# Mutational analysis of a minibinder against 3-hydroxyisobutyrate dehydrogenase

The target was 3-hydroxyisobutyrate dehydrogenase from *Zizania palustris*.

Target sequence: MMLDAPMSGGVPAAEAGKLTFMVAKICNNMAMAISMLGVSEAFTLGQHLGIKHSVLTDIFNCSSARCWSSNTYNPVPGVMLGVPSSRNYDGGFTSKLMAKDLGLAMASASGVGFKCLIGSQALEIYRKLCDDGCELKDYSCAFRHYYASKDEK

Starting binder: SNEVIVEYFIADLRQDAEIFKPSLKVLLKQLDPESAVEILTALLEELEKENEKNPSEDIKEAIKLAEKYKKEYEKKLKEQRAAQ

Predicted structure:
Amino acid sequence: MMLDAPMSGGVPAAEAGKLTFMVAKICNNMAMAISMLGVSEAFTLGQHLGIKHSVLTDIFNCSSARCWSSNTYNPVPGVMLGVPSSRNYDGGFTSKLMAKDLGLAMASASGVGFKCLIGSQALEIYRKLCDDGCELKDYSCAFRHYYASKDEK
Amino acid sequence: SNEVIVEYFIADLRQDAEIFKPSLKVLLKQLDPESAVEILTALLEELEKENEKNPSEDIKEAIKLAEKYKKEYEKKLKEQRAAQ
């Protein structure tokens, strides 16, 4: 059993480049799952405090919270054209694929003794989303499933 | 594997076509010419399948770009072999 092999010690150079890219994409997708959940929850708080999602989007995108989840891939139906949230969450990157990548991230973290505080919660959230019948919808559908009011669904 | 990497590029294209070219450049910089040609060949195969199913200008542009890079890396591979 190879319990203590170095990370790149036995991997050929070409395979090391591919592995680096794949690990970076897994890390990227964990960061994007967390970001999407954070933006969705913050938008929901702001809406409960009386601010429309379109206004929240405009303010976020001029503020330090601006990110791809708010300015390019907004999760709120009807706020942004050309994104899955404005086409019934069809297309894009499925919640099933996000749960898979979060699972790979958690397994990798466990293998190196690193605890992902927020990443582990994101995994649970996306697994539940899949169990609730949203596995083929874009991962931004977490907004509609968990945070949207009756009128916004 | 090359299949997993190709799946990430297809997913990137579906999410945000603007990240496809920069992401591909970053990957290719980390590969030898032979590995680059191999991945670009696999990527083109999947892009062509996607374009048959759901044609789009984003996919057609991605095919053109991948074909351009494949030619460039095939040339690099020939030059590398000729220099030996």
């Amino acid at each position: 059993m190879m319990l203590d092999a170095p990370m790149s010690g036995g991997v050929p150079a070409a395979e090391a480049g591919k592995l680096t890219f794949m690990v970076a994409k897994i890390c990227n997708n964990m960061a994007m799952a967390i970001s999407m959940l954070g933006v969705s929850e913050a938008f929901t708080l702001g809406q409960h405090l009386g601010i429309k999602h379109s206004v929240l989007t405009d303010i976020f995108n001029c503020s330090s919270a601006r990110c791809w989840s708010s300015n390019t891939y907004n999760p709120v139906p009807g706020v942004m054209l050309g994104v899955p949230s404005s086409r019934n969450y069809d297309g894009g990157f499925t919640s099933k694929l996000m749960a898979k990548d979060l699972g790979l991230a958690m397994a990798s973290a466990s293998g190196v003794g690193f605890k992902c505080l927020i990443g582990s919660q994101a995994l649970e959230i996306y697994r539940k989303l899949c169990d609730d019948g949203c596995e083929l919808k874009d991962y931004s559908c977490a907004f509609r499933h968990y945070y949207a009011s009756k009128d916004e669904k | 594997s090359n299949e997993v990497i190709v799946e990430y590029f297809i997913a990137d294209l579906r999410q945000d076509a603007e990240i496809f070219k920069p992401s591909l450049k970053v990957l290719l910089k980390q590969l030898d010419p032979e590995s680059a040609v191999e991945i670009l060949t696999a990527l083109l195969e999947e892009l062509e399948k996607e374009n048959e199913k759901n044609p789009s200008e984003d996919i057609k542009e991605a095919i053109k770009l991948a074909e351009k890079y494949k030619k460039e890396y095939e040339k690099k591979l020939k030059e590398q072999r000729a220099a030996q």

All structures were computed, and every binding effect is a prediction drawn from them rather than a measurement.

## 1. p.Leu31Pro + p.Glu38His

The binder's loop residue Leu31 rested against target Lys18, while Glu38, in helix 3, had no lasting contact. With these mutations, predicted binding fell sharply, and the complex could not be modelled reliably. Proline may have distorted the loop, although neither mutation was tested alone. The starting design remained the reference, the best design so far and the parent of the next candidate.

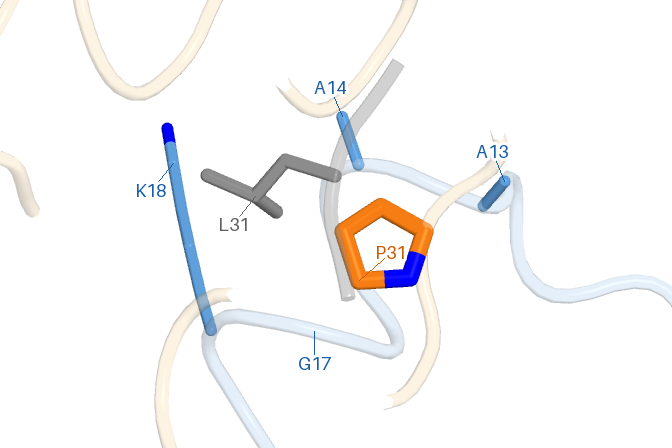
The p.Leu31Pro variant site near target Ala14, Gly17 and Lys18, with the old side chain gray, the new one orange and target residues blue. Here and below, any dashes link polar atoms that lie close in one sampled model; the text counts only contacts that most of the models share.

## 2. p.Ser1Lys + p.Tyr8Ala

Binder Ser1 grazed target Met22; Tyr8, in helix 1, lay against target Lys25 and Asp101, hydrogen-bonding to the latter. This candidate was predicted to be a weaker binder than the reference. Lys1 still only grazed Met22, and Ala8 made no persistent contact, suggesting that position 8 needed more bulk.

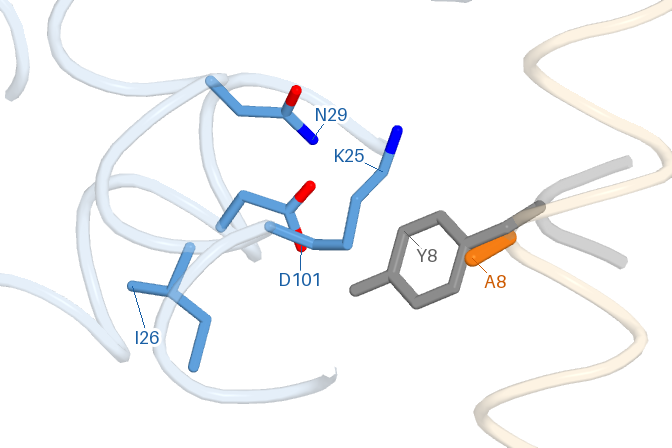
The p.Tyr8Ala site with target Lys25, Ile26, Asn29 and Asp101.

## 3. p.Tyr8Glu + p.Leu31Glu

Glutamate replaced both Tyr8, which touched target Lys25 and Asp101, and Leu31, which touched target Lys18. The pair appeared to leave predicted affinity much lower. Glu8 met target Met22, Lys25 and Leu97 and hydrogen-bonded to Asn29; Glu31 reached target Ala14 and the Lys18 backbone. Binder Glu7 also gained a salt bridge to target Lys100. Repulsion between Glu8 and nearby target Asp101 may have outweighed these gains.

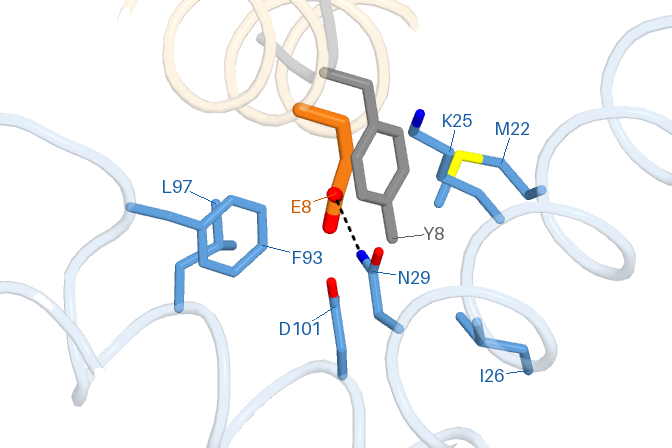
The p.Tyr8Glu site with target Met22, Lys25, Asn29, Leu97 and Asp101.

## 4. p.Phe9Val + p.Asp12Glu

In helix 1, Phe9 leaned on target Phe21 and Asp12 formed a salt bridge with target Lys25. Predicted recognition of the target was poorer in this variant. Glu12 kept the bridge, whereas Val9 scarcely reached Phe21, making the lost aromatic packing the likelier cause.

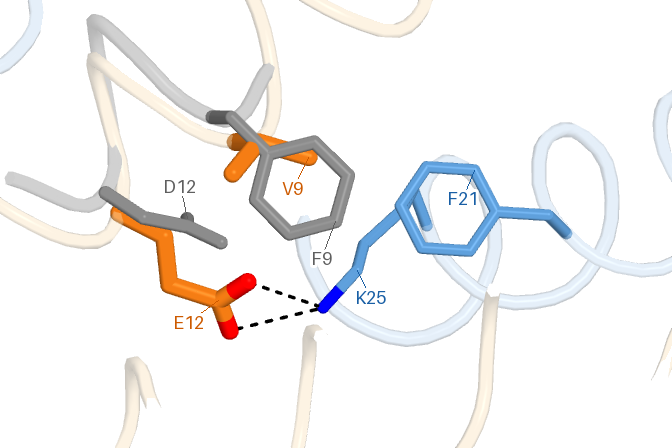
The p.Phe9Val and p.Asp12Glu sites with target Phe21 and Lys25.

## 5. p.Asp12Lys + p.Leu27Met + p.Glu38Pro

Asp12 paired with target Lys25, Leu27 in helix 2 touched target Phe21, and Glu38 had no regular partner. The modelled complex suggested that these mutations greatly loosened binding. Met27 retained Phe21, but Lys12 forfeited the salt bridge, and binder Tyr8 lost target Asp101. Charge reversal probably hurt, and Pro38 may also have disrupted helix 3.

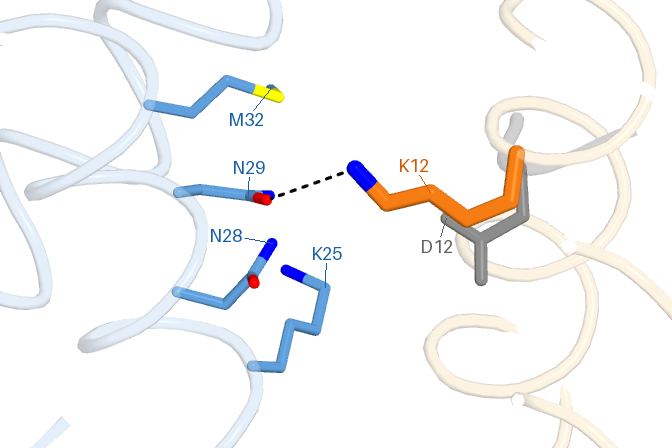
The p.Asp12Lys site with target Lys25, Asn28, Asn29 and Met32.

## 6. p.Asn2Asp + p.Gln15Met

At opposite ends of helix 1, Asn2 hydrogen-bonded to target Lys18, and Gln15 sat among target Trp68, Tyr73, Gly92 and Phe93. The model put affinity higher than before, and this candidate became the reference. Asp2 formed a salt bridge with Lys18, while Met15 kept the glutamine's neighbours and added target Met32. Charge pairing and a nonpolar chain in an aromatic pocket could each have helped.

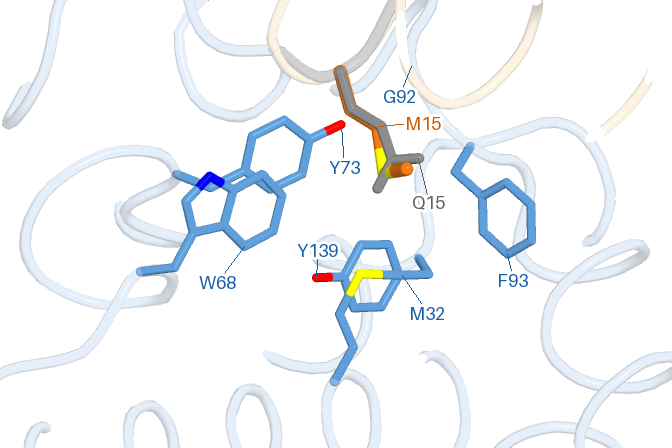
The p.Gln15Met site with target Met32, Trp68, Tyr73, Gly92 and Phe93.

## 7. p.Ser23Asp

Ser23, in helix 2, only brushed target Phe21. When it became aspartate, predicted binding went up, and the mutation was carried forward. Asp23 formed a salt bridge with target Lys25, already the partner of binder Asp12. As the sole change, it suggested that this lysine could profitably accept further negative charge.

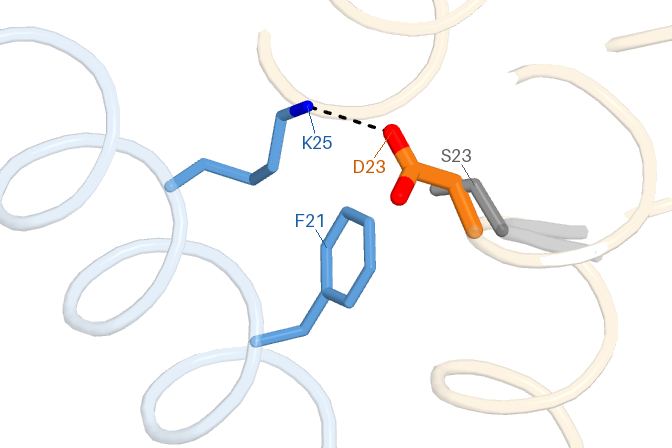
The p.Ser23Asp site with target Phe21 and Lys25.

## 8. p.Ile5Tyr + p.Asp23Gln

Ile5, in helix 1, nestled among target Lys18, Phe21 and Met22, and Asp23 paired with target Lys25. The variant was predicted to bind far more weakly than the reference. Tyr5 kept those neighbours and hydrogen-bonded to the Lys18 backbone, but Gln23 offered Lys25 a hydrogen bond in place of a salt bridge. A bridge between binder Glu38 and Lys18 also disappeared. Lost charge pairing and crowding by tyrosine were both plausible causes.

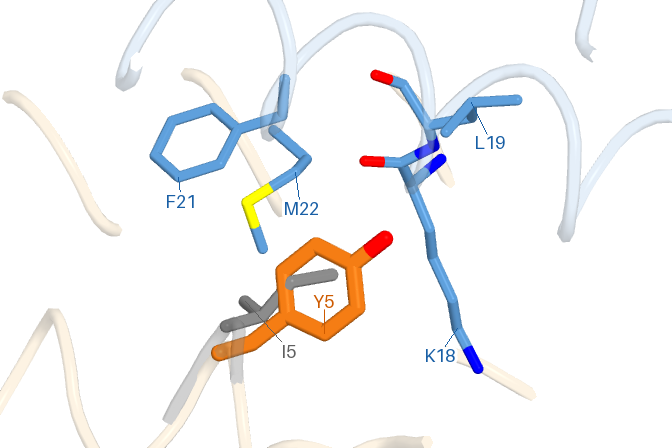
The p.Ile5Tyr site with target Lys18, Leu19, Phe21 and Met22.

## 9. p.Arg14Asn + p.Pro22Asn + p.Asp23Gln

Arg14, in helix 1, touched target Gly92; in helix 2, Pro22 lacked a stable contact and Asp23 bridged to target Lys25. These mutations seemed to leave modelled affinity lower. Asn14 retained Gly92 and Asn22 remained unengaged, but Gln23 hardly reached Lys25, again pointing to the missing charge. Binder Glu38 also lost its bridge to target Lys18.

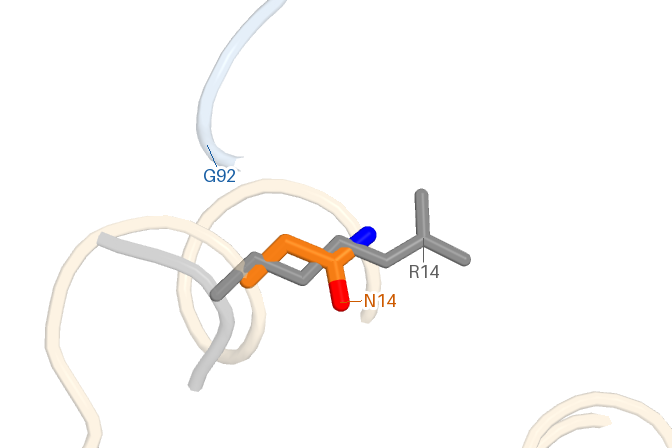
The p.Arg14Asn site with target Gly92.

## 10. p.Asp16Gln + p.Asp32Tyr

Both binder aspartates lay in loops: Asp16 rested on and hydrogen-bonded to target Trp68, while Asp32 skimmed target Ala14. Predicted recognition was much poorer, with no dependable binding arrangement. A short carboxylate may have been needed beside Trp68, but the effect of Tyr32 could not be separated.

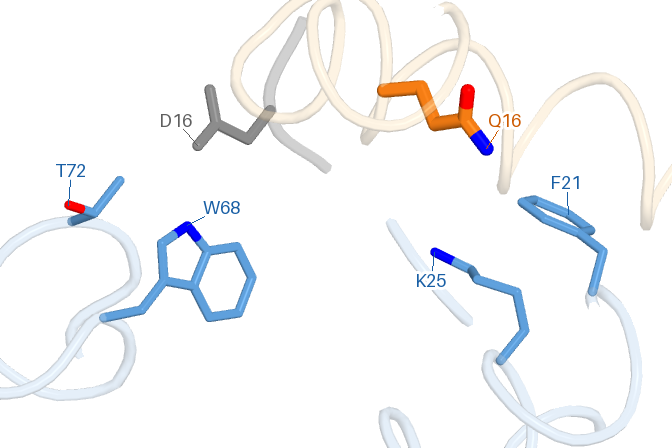
The p.Asp16Gln variant laid onto the reference pose, with target Lys25, Trp68 and Thr72.

## 11. p.Tyr8Met + p.Arg14Asn + p.Ile39Met

Tyr8 contacted target Lys25 and Asp101, Arg14 touched target Gly92, and Ile39, in helix 3, had no consistent contact in the reference. The modelled complex indicated tighter binding, and all three mutations entered the reference. Met8 lay against target Met22 and Lys25, Asn14 kept Gly92, and Met39 reached target Lys18. Binder Val26 also gained target Phe21. Added nonpolar packing apparently outweighed losing the Asp101 hydrogen bond and the bridge from binder Glu38 to Lys18, although no single mutation could be credited.

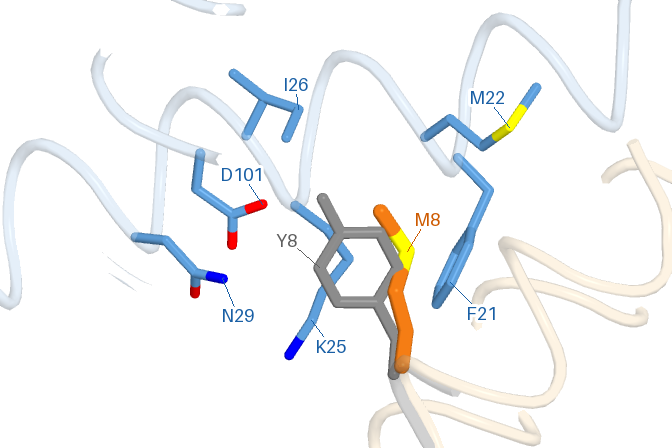
The p.Tyr8Met site with target Phe21, Met22, Lys25 and Asp101.

## 12. p.Met8Gln + p.Asp16Phe + p.Ile19Phe

Met8 touched target Met22 and Lys25, Asp16 engaged target Trp68, and Ile19, in helix 2, had no steady partner. The model left affinity far lower than before and gave no trustworthy complex. A more polar position 8, the lost hydrogen bond at 16 and extra bulk at 19 might each have contributed.

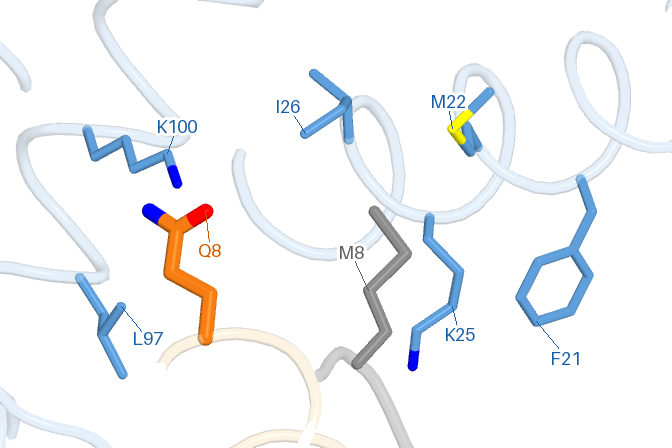
The p.Met8Gln variant laid onto the reference pose, with target Phe21, Met22, Lys25 and Leu97.

## 13. p.Phe9Leu + p.Asp23Glu

Phe9 met target Phe21, and Asp23 paired with target Lys25. With both replaced, predicted binding dropped steeply. Glu23 preserved the salt bridge, but Leu9 made only glancing contact with Phe21, which binder Val26 lost as well. As in candidate 4, removing the ring at position 9 was the likelier cause, although it again coincided with lengthening an acidic side chain.

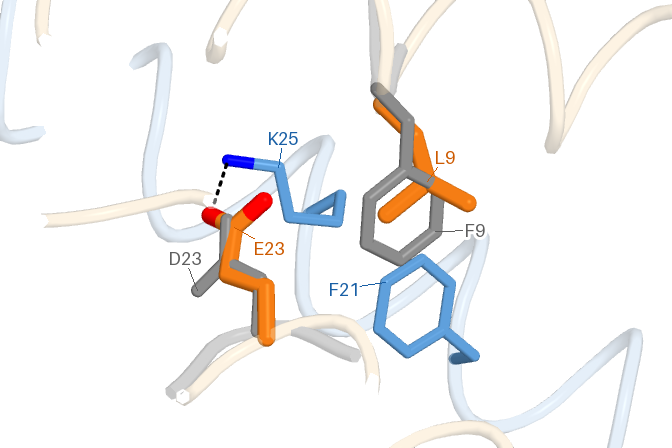
The p.Phe9Leu and p.Asp23Glu sites with target Phe21 and Lys25.

## 14. p.Asp12Tyr

Tyrosine alone replaced Asp12, a salt-bridge partner of target Lys25. This candidate was predicted to be a far weaker binder and could not be placed with confidence. A bulky, neutral ring presumably could not substitute for the carboxylate.

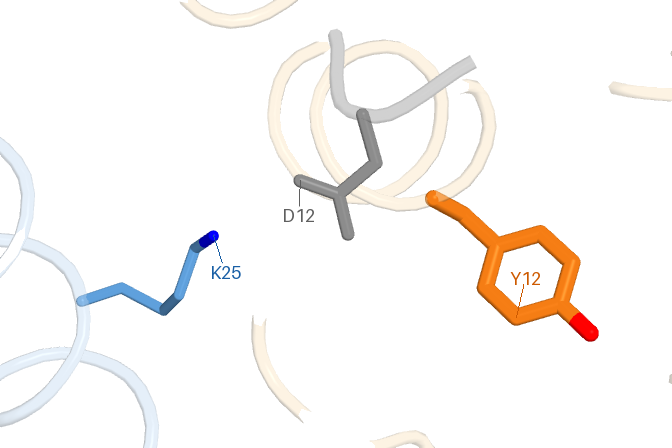
The p.Asp12Tyr variant laid onto the reference pose, with target Lys25.

## 15. p.Val4Met + p.Asp16Phe + p.Leu27Val

Val4, in helix 1, touched target Met22, Asp16 hydrogen-bonded to target Trp68, and Leu27 adjoined target Phe21. The combination appeared to leave computed affinity much lower, with the binder's position uncertain. Every candidate that replaced Asp16 behaved this way, suggesting that it mattered, though it was never mutated alone.

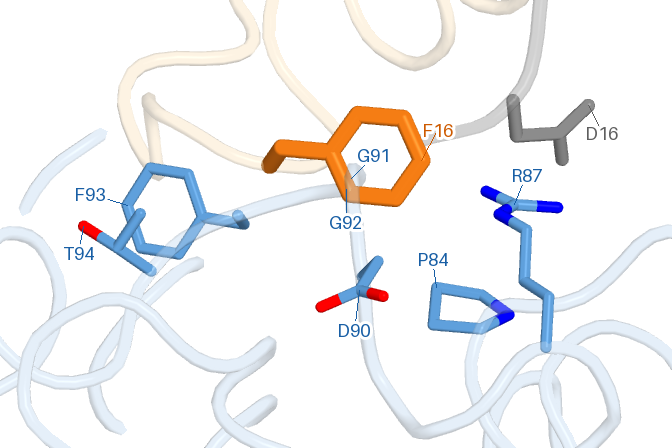
The p.Asp16Phe variant laid onto the reference pose, with target Arg87, Gly92 and Phe93.

## 16. p.Glu34Lys

Glu34, in helix 3, made no sustained contact with the target. In this variant, predicted recognition was essentially intact, and the reference was retained. Lys34 was equally unengaged, which probably explained why charge reversal was tolerated.

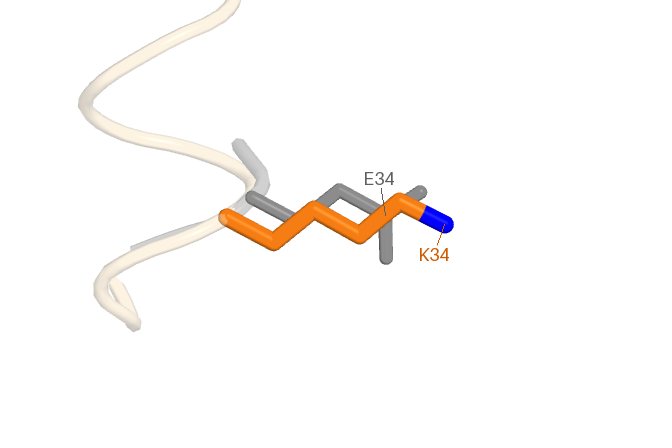
The p.Glu34Lys site, with no target residue close enough to be drawn.

## 17. p.Asp12Val

Here valine replaced Asp12, which paired with target Lys25. The modelled complex suggested much looser binding. The binder adopted a different pose, in which Val12 had no lasting target contact. Since both a small and a large neutral residue fared poorly, charge probably mattered more than size.

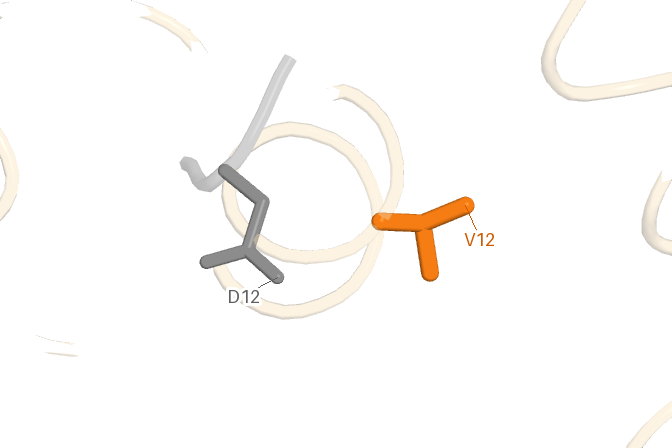
The p.Asp12Val site, with the old binder laid onto the new pose and no target residue close enough to be drawn.

## 18. p.Ile19Thr + p.Leu31Val

Ile19 had no regular target partner, and Leu31 rested on target Gly17 in the reference. The model placed affinity far lower than before. Thr19 reached target Phe93 and Val31 kept Gly17, but the binder shifted, drawing its Ile5 and Val26 off target Phe21. The contacts did not explain the shift itself.

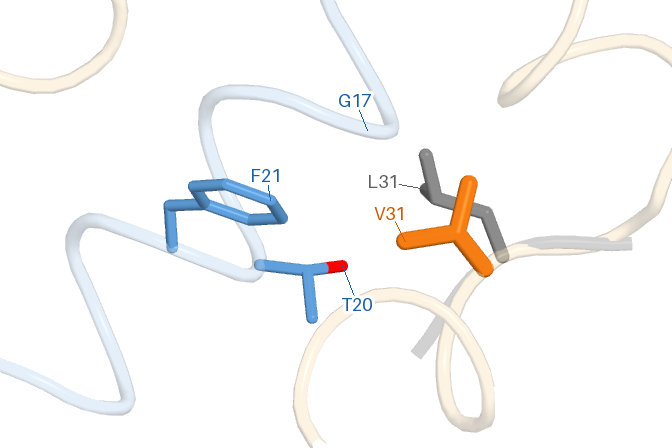
The p.Leu31Val site, with the old binder laid onto the new pose, near target Gly17, Thr20 and Phe21.

## 19. p.Asp23Leu

Asp23 lay against target Lys25 and formed a salt bridge with it. When it became leucine, predicted binding fell sharply and no reliable complex emerged. Mirroring candidate 7, this suggested that a nonpolar chain could not replace the charge.

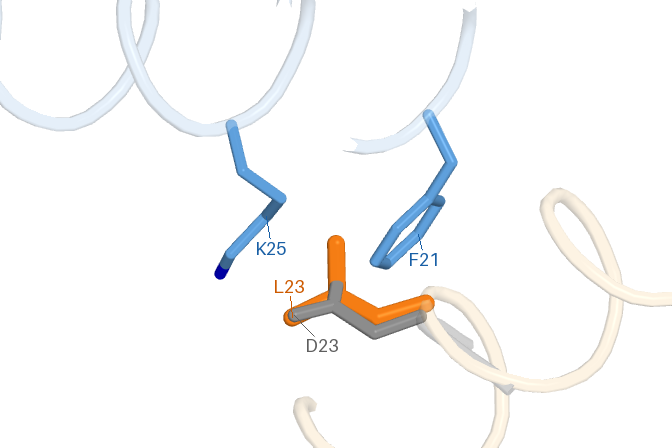
The p.Asp23Leu variant laid onto the reference pose, with target Phe21 and Lys25.

## The final design and the target's preferences

Candidate 11 was the best overall, carrying p.Asn2Asp + p.Tyr8Met + p.Arg14Asn + p.Gln15Met + p.Ser23Asp + p.Ile39Met. It was predicted to bind far better than the starting design, through a confidently modelled interface.

Final binder: SDEVIVEMFIADLNMDAEIFKPDLKVLLKQLDPESAVEMLTALLEELEKENEKNPSEDIKEAIKLAEKYKKEYEKKLKEQRAAQ

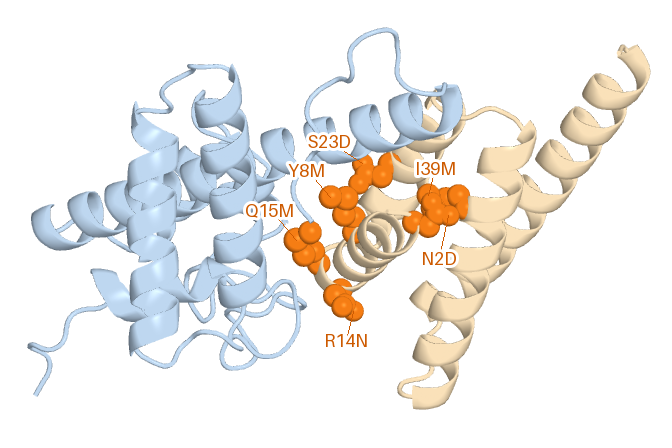
The final complex, with the target pale blue, the binder pale orange and side chains differing from the start as orange spheres.

The predictions most clearly favored aspartates at binder positions 12 and 23, both paired with target Lys25. Evidence from combined mutations also favored Asp2 beside target Lys18 and Asp16 beside target Trp68.

Elsewhere, the models favored nonpolar packing: binder Phe9, with Ile5, Val26 and Leu27, around target Phe21; binder Met8 against target Met22 and Lys25; binder Met15 among target Met32, Trp68, Tyr73 and Phe93; and binder Met39 along target Lys18. These preferences were less certain because none was tested in isolation.

The changes to avoid, according to the predictions, were neutral residues at binder positions 12 and 23 and, more tentatively, a positive charge at 12, a small or acidic residue at 8, loss of the ring at 9, and replacement of Asp16 or Leu31.